Side-chain substitutions in a minibinder against an HTH hxlR-type domain-containing protein

Our starting design was a 75-residue minibinder with three helices, modelled against an HTH hxlR-type domain-containing protein. Its third helix lay across the target and supplied most of the interface.

The target sequence was: MRPAMVHSEQGCQQYQHAIELIGKRWTGLVIMVLLDGPQRFSAIAEQLGGVSDRMLSERLKELESEGMIERRVYAETPVRIEYRLTPKGAALAPVIEAVQQWSRAWPQEEYAEPQEEAA

The starting binder sequence was: GLTPKEKRFFRAFLEVIEALGIDDDEDDDYGLFQLVEAKYRADNEDDDESSAELMDRFYALRDLKREYGKERLLQ

Predicted complex (target, then binder):
Amino acid sequence: MRPAMVHSEQGCQQYQHAIELIGKRWTGLVIMVLLDGPQRFSAIAEQLGGVSDRMLSERLKELESEGMIERRVYAETPVRIEYRLTPKGAALAPVIEAVQQWSRAWPQEEYAEPQEEAA
Amino acid sequence: GLTPKEKRFFRAFLEVIEALGIDDDEDDDYGLFQLVEAKYRADNEDDDESSAELMDRFYALRDLKREYGKERLLQ
């Protein structure tokens, strides 16, 4: 099967939208966290480490409106809430992984982790 | 049913939306959360839960309220 060449106004707009969505700060990292399974807000915040609650709330709202994640509430005692990838969101896994592979192959010097000395 | 802490948080939520005369479908979810958090912490000074943990409770209770109604949740 040959890939169709997508060089239409619609195809360009779809590509641009996708790039702008996944290129926002924290979006790719949220998706990566959720690839390991459903997580509550506090667990996502802890795993990202540097995101403010406001920013994480905004990213999750965006991803939900795009159909990439869904929030599920469970009427348990205590109540429980989880975010999870939809099939559409999970389909981004290869894209996120490719970005990771590329970034590891071509690291930015300013983000390199300091070499730790033995204590 | 809700735990005692969840009921106290939910009561703070209801007080805020009533005082502002708003519905829980407010576009500024985080702004509403901040008001509910401030009210809750003022009434529960011993609670040391993080804001992120309270965000979990906020979203859960808001979604359950939309689904079941406030009176069922307070039983």
């Amino acid at each position: 099967m040959r890939p169709a060449m997508v060089h239409s106004e619609q195809g360009c707009q779809q590509y641009q939208h996708a790039i702008e969505l996944i290129g926002k700060r924290w979006t790719g990292l949220v998706i990566m966290v959720l690839l390991d399974g459903p997580q509550r807000f506090s667990a996502i915040a802890e795993q990202l480490g540097g995101v403010s609650d406001r920013m994480l709330s905004e990213r999750l709202k965006e991803l939900e409106s795009e159909g990439m994640i869904e929030r599920r509430v469970y009427a348990e005692t205590p109540v429980r809430i989880e975010y999870r990838l939809t099939p559409k969101g999970a389909a981004l896994a290869p894209v996120i992984e490719a970005v990771q592979q590329w970034s590891r192959a071509w690291p930015q010097e300013e983000y390199a982790e300091p070499q730790e000395e033995a204590a | 049913g809700l735990t005692p802490k969840e009921k106290r948080f939910f009561r703070a939520f209801l007080e805020v939306i009533e005082a502002l005369g708003i519905d829980d479908d407010e576009d500024d979810d985080y702004g509403l959360f901040q008001l509910v958090e401030a009210k809750y912490r003022a009434d529960n000074e011993d609670d040391d839960e993080s804001s992120a943990e309270l965000m979990d409770r906020f979203y859960a209770l808001r979604d359950l309220k939309r689904e079941y109604g406030k009176e069922r949740l307070l039983q």

Along that third helix, A52, M55 and D56 gathered around the target's F41, while Y59, A60, L61, D63 and L64 covered the target's strands and loop between R71 and I81. From the first helix, E6 reached that same loop, and from the second, Y30 and Q34 met the target's R54. Every structure here, like every gain, loss or tie, was computed rather than measured.

The first trial, D29E with L64W, was worth a look because it severely impaired predicted binding. The binder's L64 had nestled against the target's V73, A75 and V79, while its D29 only grazed the target's K61. The variant could not be placed reliably. Tryptophan may have been too bulky for that patch of small nonpolar residues, though either substitution could have been responsible.

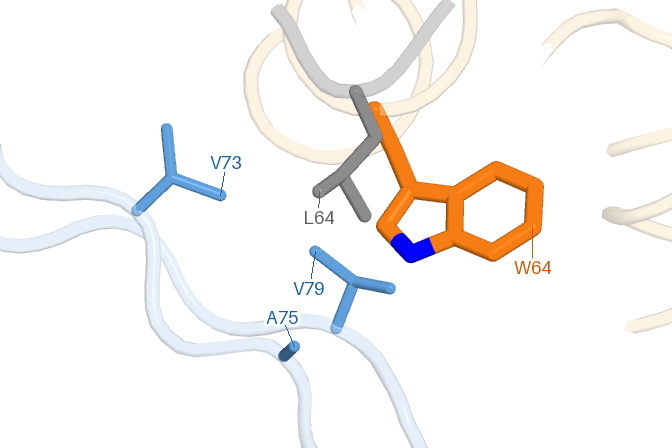
L64W is shown with the old side chain in gray, the new one in orange, and the target's V73, A75 and V79 in blue. Throughout, dashed lines are the polar contacts of just the one model drawn; some don't hold up in repeat predictions, and the text doesn't count them.

Given E6V and R62Y, the model expected greatly diminished binding. The binder's E6 had rested on the target's P78 and V79 and hydrogen-bonded to the V79 backbone, which a valine side chain cannot do. Removing the binder's R62 might have eased repulsion from the target's R71, but no trustworthy arrangement emerged to show it.

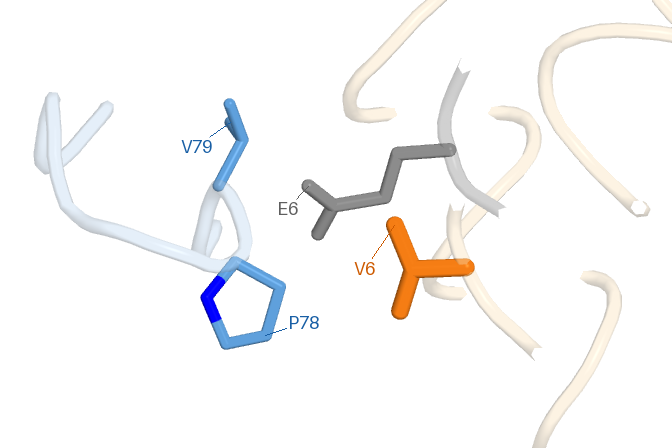
E6V is shown beside the target's P78 and V79.

The predicted outcome of D29A with Y30A was a large loss of binding. In the second helix, Y30 had lain against the target's D53 and R54, and the variant's position was uncertain. Alanine probably could not replace the ring's broad surface, although the loss of the binder's D29 may also have mattered.

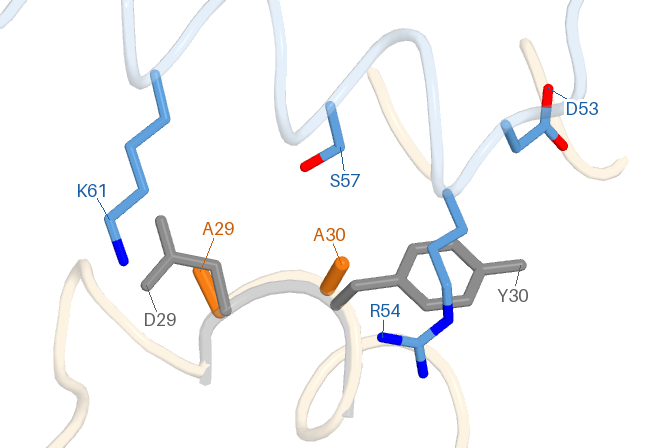
Y30A and D29A are laid onto the earlier design's pose, near the target's D53, R54, S57 and K61.

Under D27R and L61I, the computed affinity moved downward. The binder's loop residue 27 kept its backbone hydrogen bond to the target's K61 despite the charge reversal, but I61 lost the hold that leucine had on the target's V79. The cost could have come from isoleucine's different branching, or from putting an arginine near a lysine.

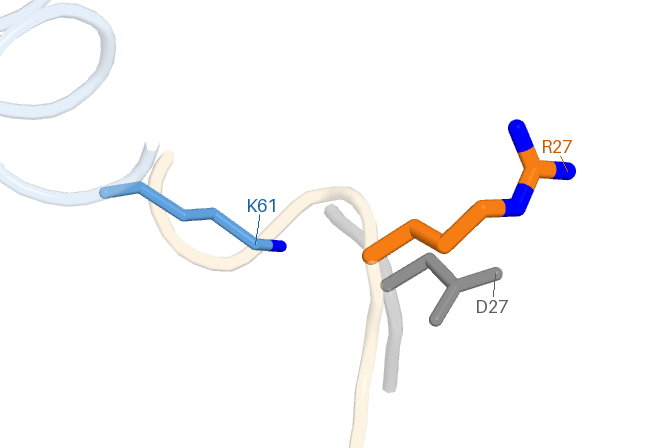
D27R is shown with the target's K61.

In the variant with D56E and L64A, predicted recognition of the target was far poorer than in the baseline. The binder's D56 had formed a salt bridge with the target's R40 and hydrogen bonds to S42 and the backbone of F41 and S42. The variant found no convincing placement. Glutamate's extra carbon may have spoiled that close fit, while alanine offered less nonpolar surface than leucine.

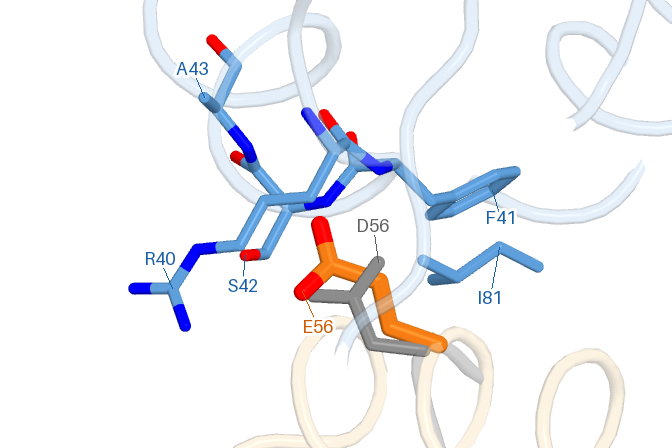
D56E is laid onto the earlier design's pose, among the target's R40, F41, S42, A43 and I81.

Next came Q34E with Y59I, which seemed to help binding in the model. In the second helix, E34 turned a hydrogen bond to the target's R54 into a salt bridge. In the third, I59 gave up tyrosine's hydrogen bond to the target's S57, stayed against R71 and I81, and added contact with F41. The binder's D56 also settled against the target's S42. Charge pairing, snugger nonpolar packing or both could explain the gain. Both substitutions entered the baseline.

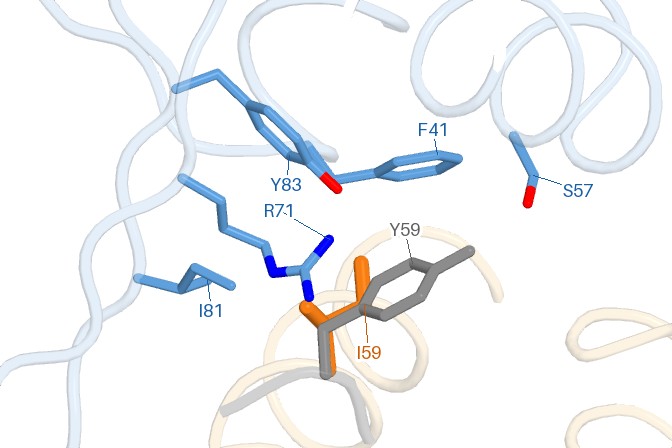
Y59I is shown among the target's F41, S57, R71, I81 and Y83.

I17L with D29P deserved a look because it sharply impaired modelled binding. The binder's I17, in the first helix, had made no lasting contact, and its D29 only brushed the target's K61. With no dependable structure for the complex, we can only suspect that proline disturbed the second helix or that leucine altered the binder's own packing.

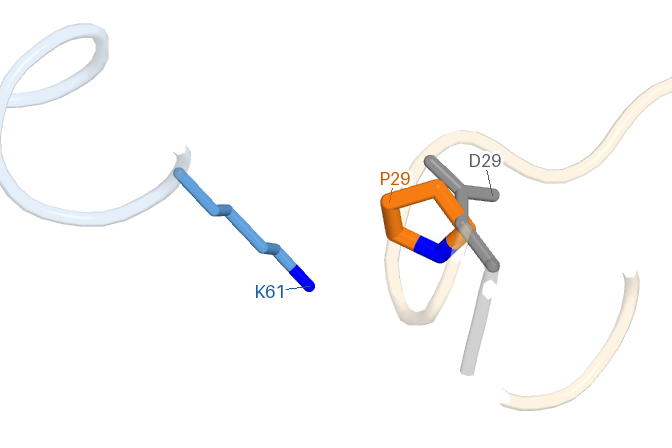
D29P is shown near the target's K61.

Given E26V and G31Q, the model expected essentially unaltered binding. The binder's loop position 26 had no sustained contact before or after, and Q31 lost glycine's faint touch on the target's R54. Little changed at the interface, and the baseline stood.

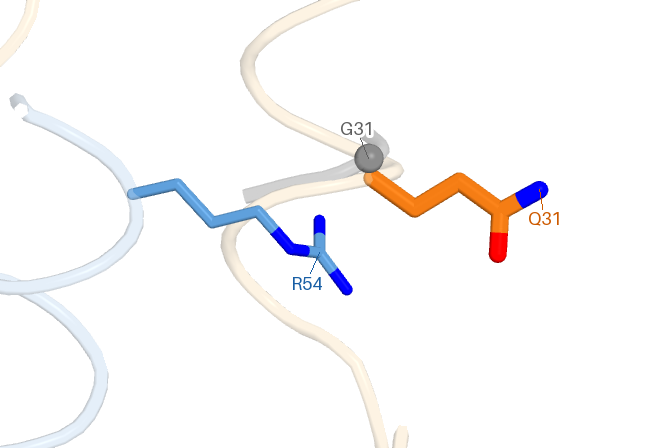
G31Q is shown near the target's R54.

The computed outcome of D29A with S51K was a large loss of binding. A29 no longer grazed the target's K61, and K51, in the third helix, only skimmed the target's D53, as serine had. Elsewhere, though, the binder's E34 lost its salt bridge to the target's R54. Both substitutions made the binder less negative, which may have suited this largely basic stretch of the target poorly.

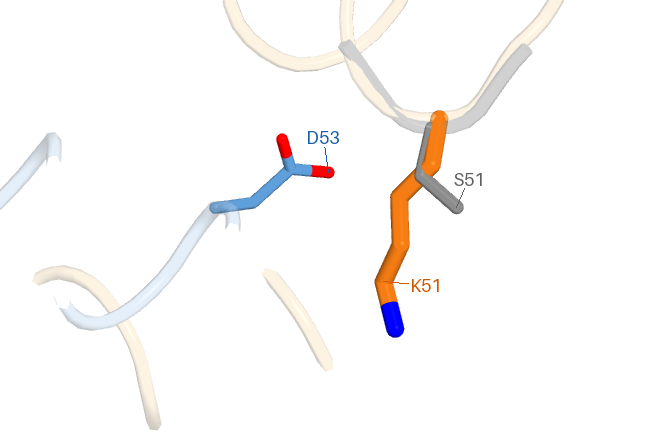
S51K is shown beside the target's D53.

Under G31Q and E67I, the predicted affinity moved upward. Before and after, binder position 31 just brushed the target's R54, and position 67, in the third helix, just brushed the target's V73, so the contacts did not explain the gain. Glutamine generally suits a helix better than glycine, and isoleucine suits a neighbouring valine, but G31Q had brought no gain alongside E26V, and neither was tried alone. Both were carried into the baseline.

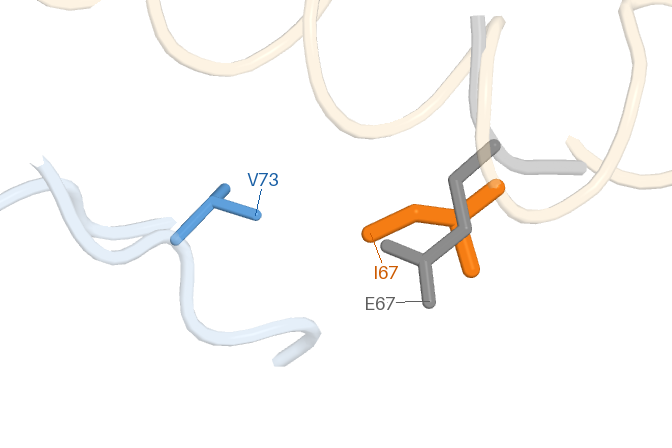
E67I is shown beside the target's V73.

In the variant with V16A and D29P, modelled recognition was poorer than in this new baseline. Position 16, in the binder's first helix, stayed out of the interface, and P29 grazed the target's K61 as aspartate had. The contacts gave no explanation, though a lost charge or a less stable fold was plausible.

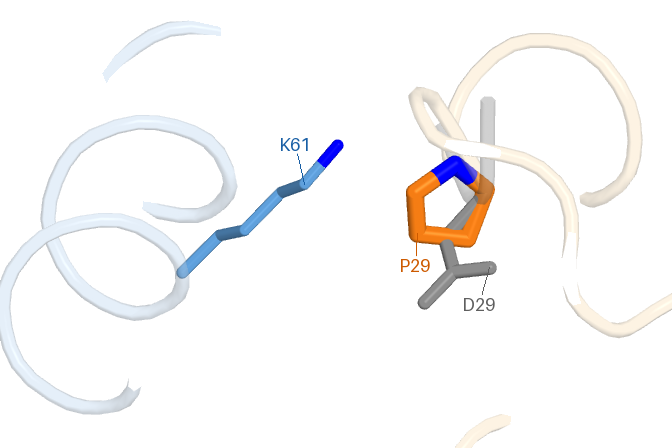
D29P is shown with the target's K61.

Then came E15A with D29P, which seemed to hurt predicted binding. Neither residue at binder position 15 engaged the target, while P29 lightly touched the target's S57 as well as K61. That extra touch apparently did not make up for removing two acidic side chains or putting proline in a helix.

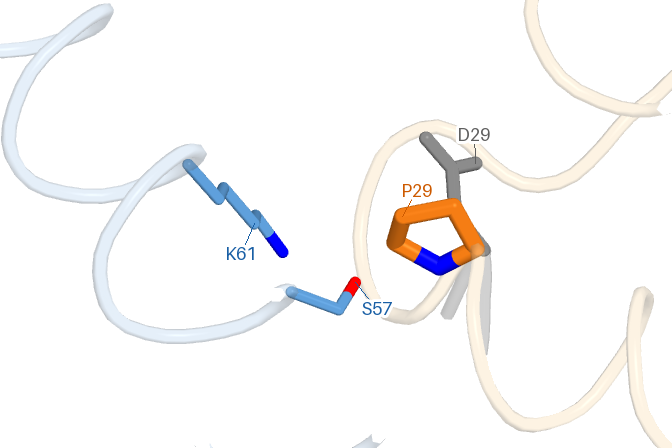
D29P is shown with the target's S57 and K61.

D24P with R66K merited a look because it hardly moved computed binding. Neither the binder's loop position 24 nor its third-helix position 66 held a steady contact before or after, which probably explained the tolerance. Neither substitution was kept.

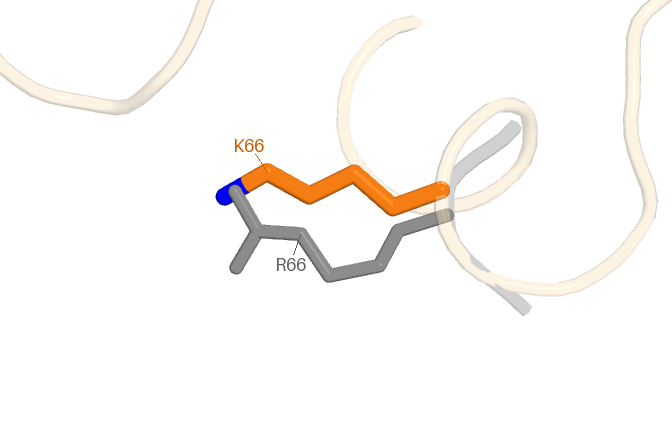
R66K is shown with no target residue close enough to draw.

Given M55Q and R62K, the model expected diminished binding. Q55 still lay against the target's F41, but a polar amide was probably a poorer partner for that ring than methionine. K62 no longer showed arginine's close approach to the target's like-charged R71, yet any relief was not enough to rescue the pair.

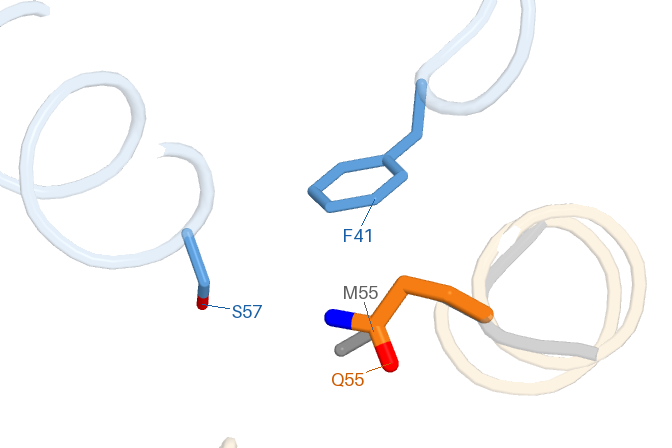
M55Q is shown with the target's F41 and S57.

The predicted outcome of E53D with D63E was a loss of binding. The binder's E63 kept the salt bridge to the target's R71 and the packing against R71 and V73. The binder's new D53 gained a hydrogen bond to the target's S42, but its D56 stopped packing against that serine. Perhaps the new bond disturbed a better arrangement, or the longer glutamate fitted less comfortably.

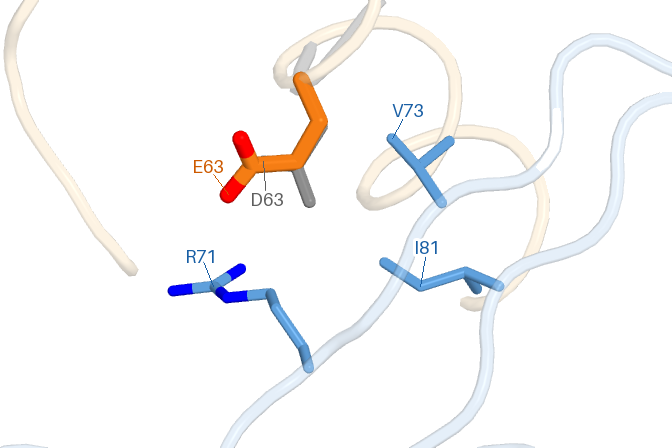
D63E is shown with the target's R71, V73 and I81.

Under L35A and R57L, the modelled affinity did not appreciably move. Position 35, in the binder's second helix, stayed out of the interface, and L57, in the third, gained only a glancing contact with the target's V79, apparently too little to matter. The baseline was retained.

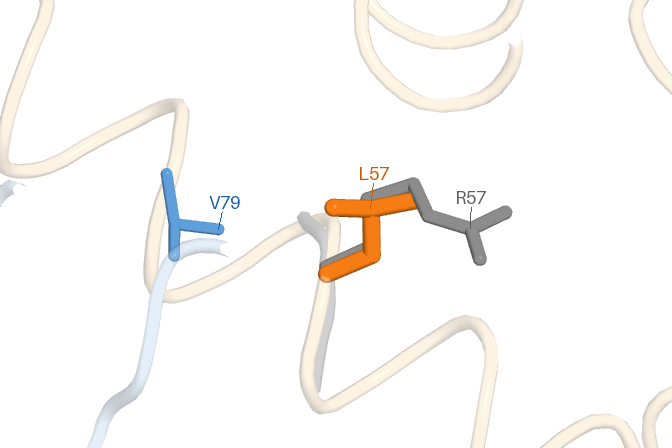
R57L is shown near the target's V79.

The best design overall therefore came from the tenth trial and carried G31Q, Q34E, Y59I and E67I. It was predicted to bind far better than the starting design, and its interface was modelled with confidence.

Its sequence was: GLTPKEKRFFRAFLEVIEALGIDDDEDDDYQLFELVEAKYRADNEDDDESSAELMDRFIALRDLKRIYGKERLLQ

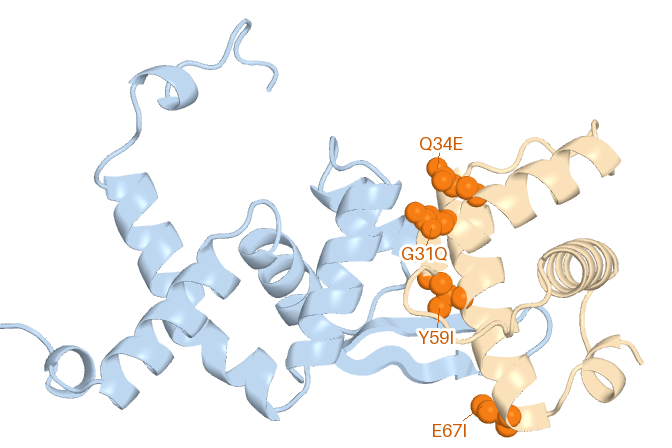
The whole final complex is shown with the target in pale blue, the binder in pale orange, and the G31Q, Q34E, Y59I and E67I side chains as orange spheres.

So what did this target want from a binder? The predictions favored a third helix with short acidic side chains at 56 and 63, the first meeting the target's R40, F41 and S42, the second its R71. Around them they favored nonpolar binder residues: A52, M55 and I59 against the target's F41, and A60, L61 and L64 over the patch formed by its V73, A75, V79 and I81. At the edges, the binder's G1, T3 and E6 held the target's loop from T77 to V79, its aromatic Y30 covered the target's D53 and R54, and its D27 made a backbone hydrogen bond to the target's K61. The favored substitutions came as pairs, E34 with I59 and Q31 with I67, and the E34 salt bridge was not among the final design's steady contacts.

The predictions argued against replacing the binder's D29, since every variant that did so fared worse, although always with a second substitution present. With the same caution, they disfavored lengthening the acids at 56 and 63, making 55 polar, greatly enlarging or shrinking 64, and giving up E6, D27, Y30 or L61.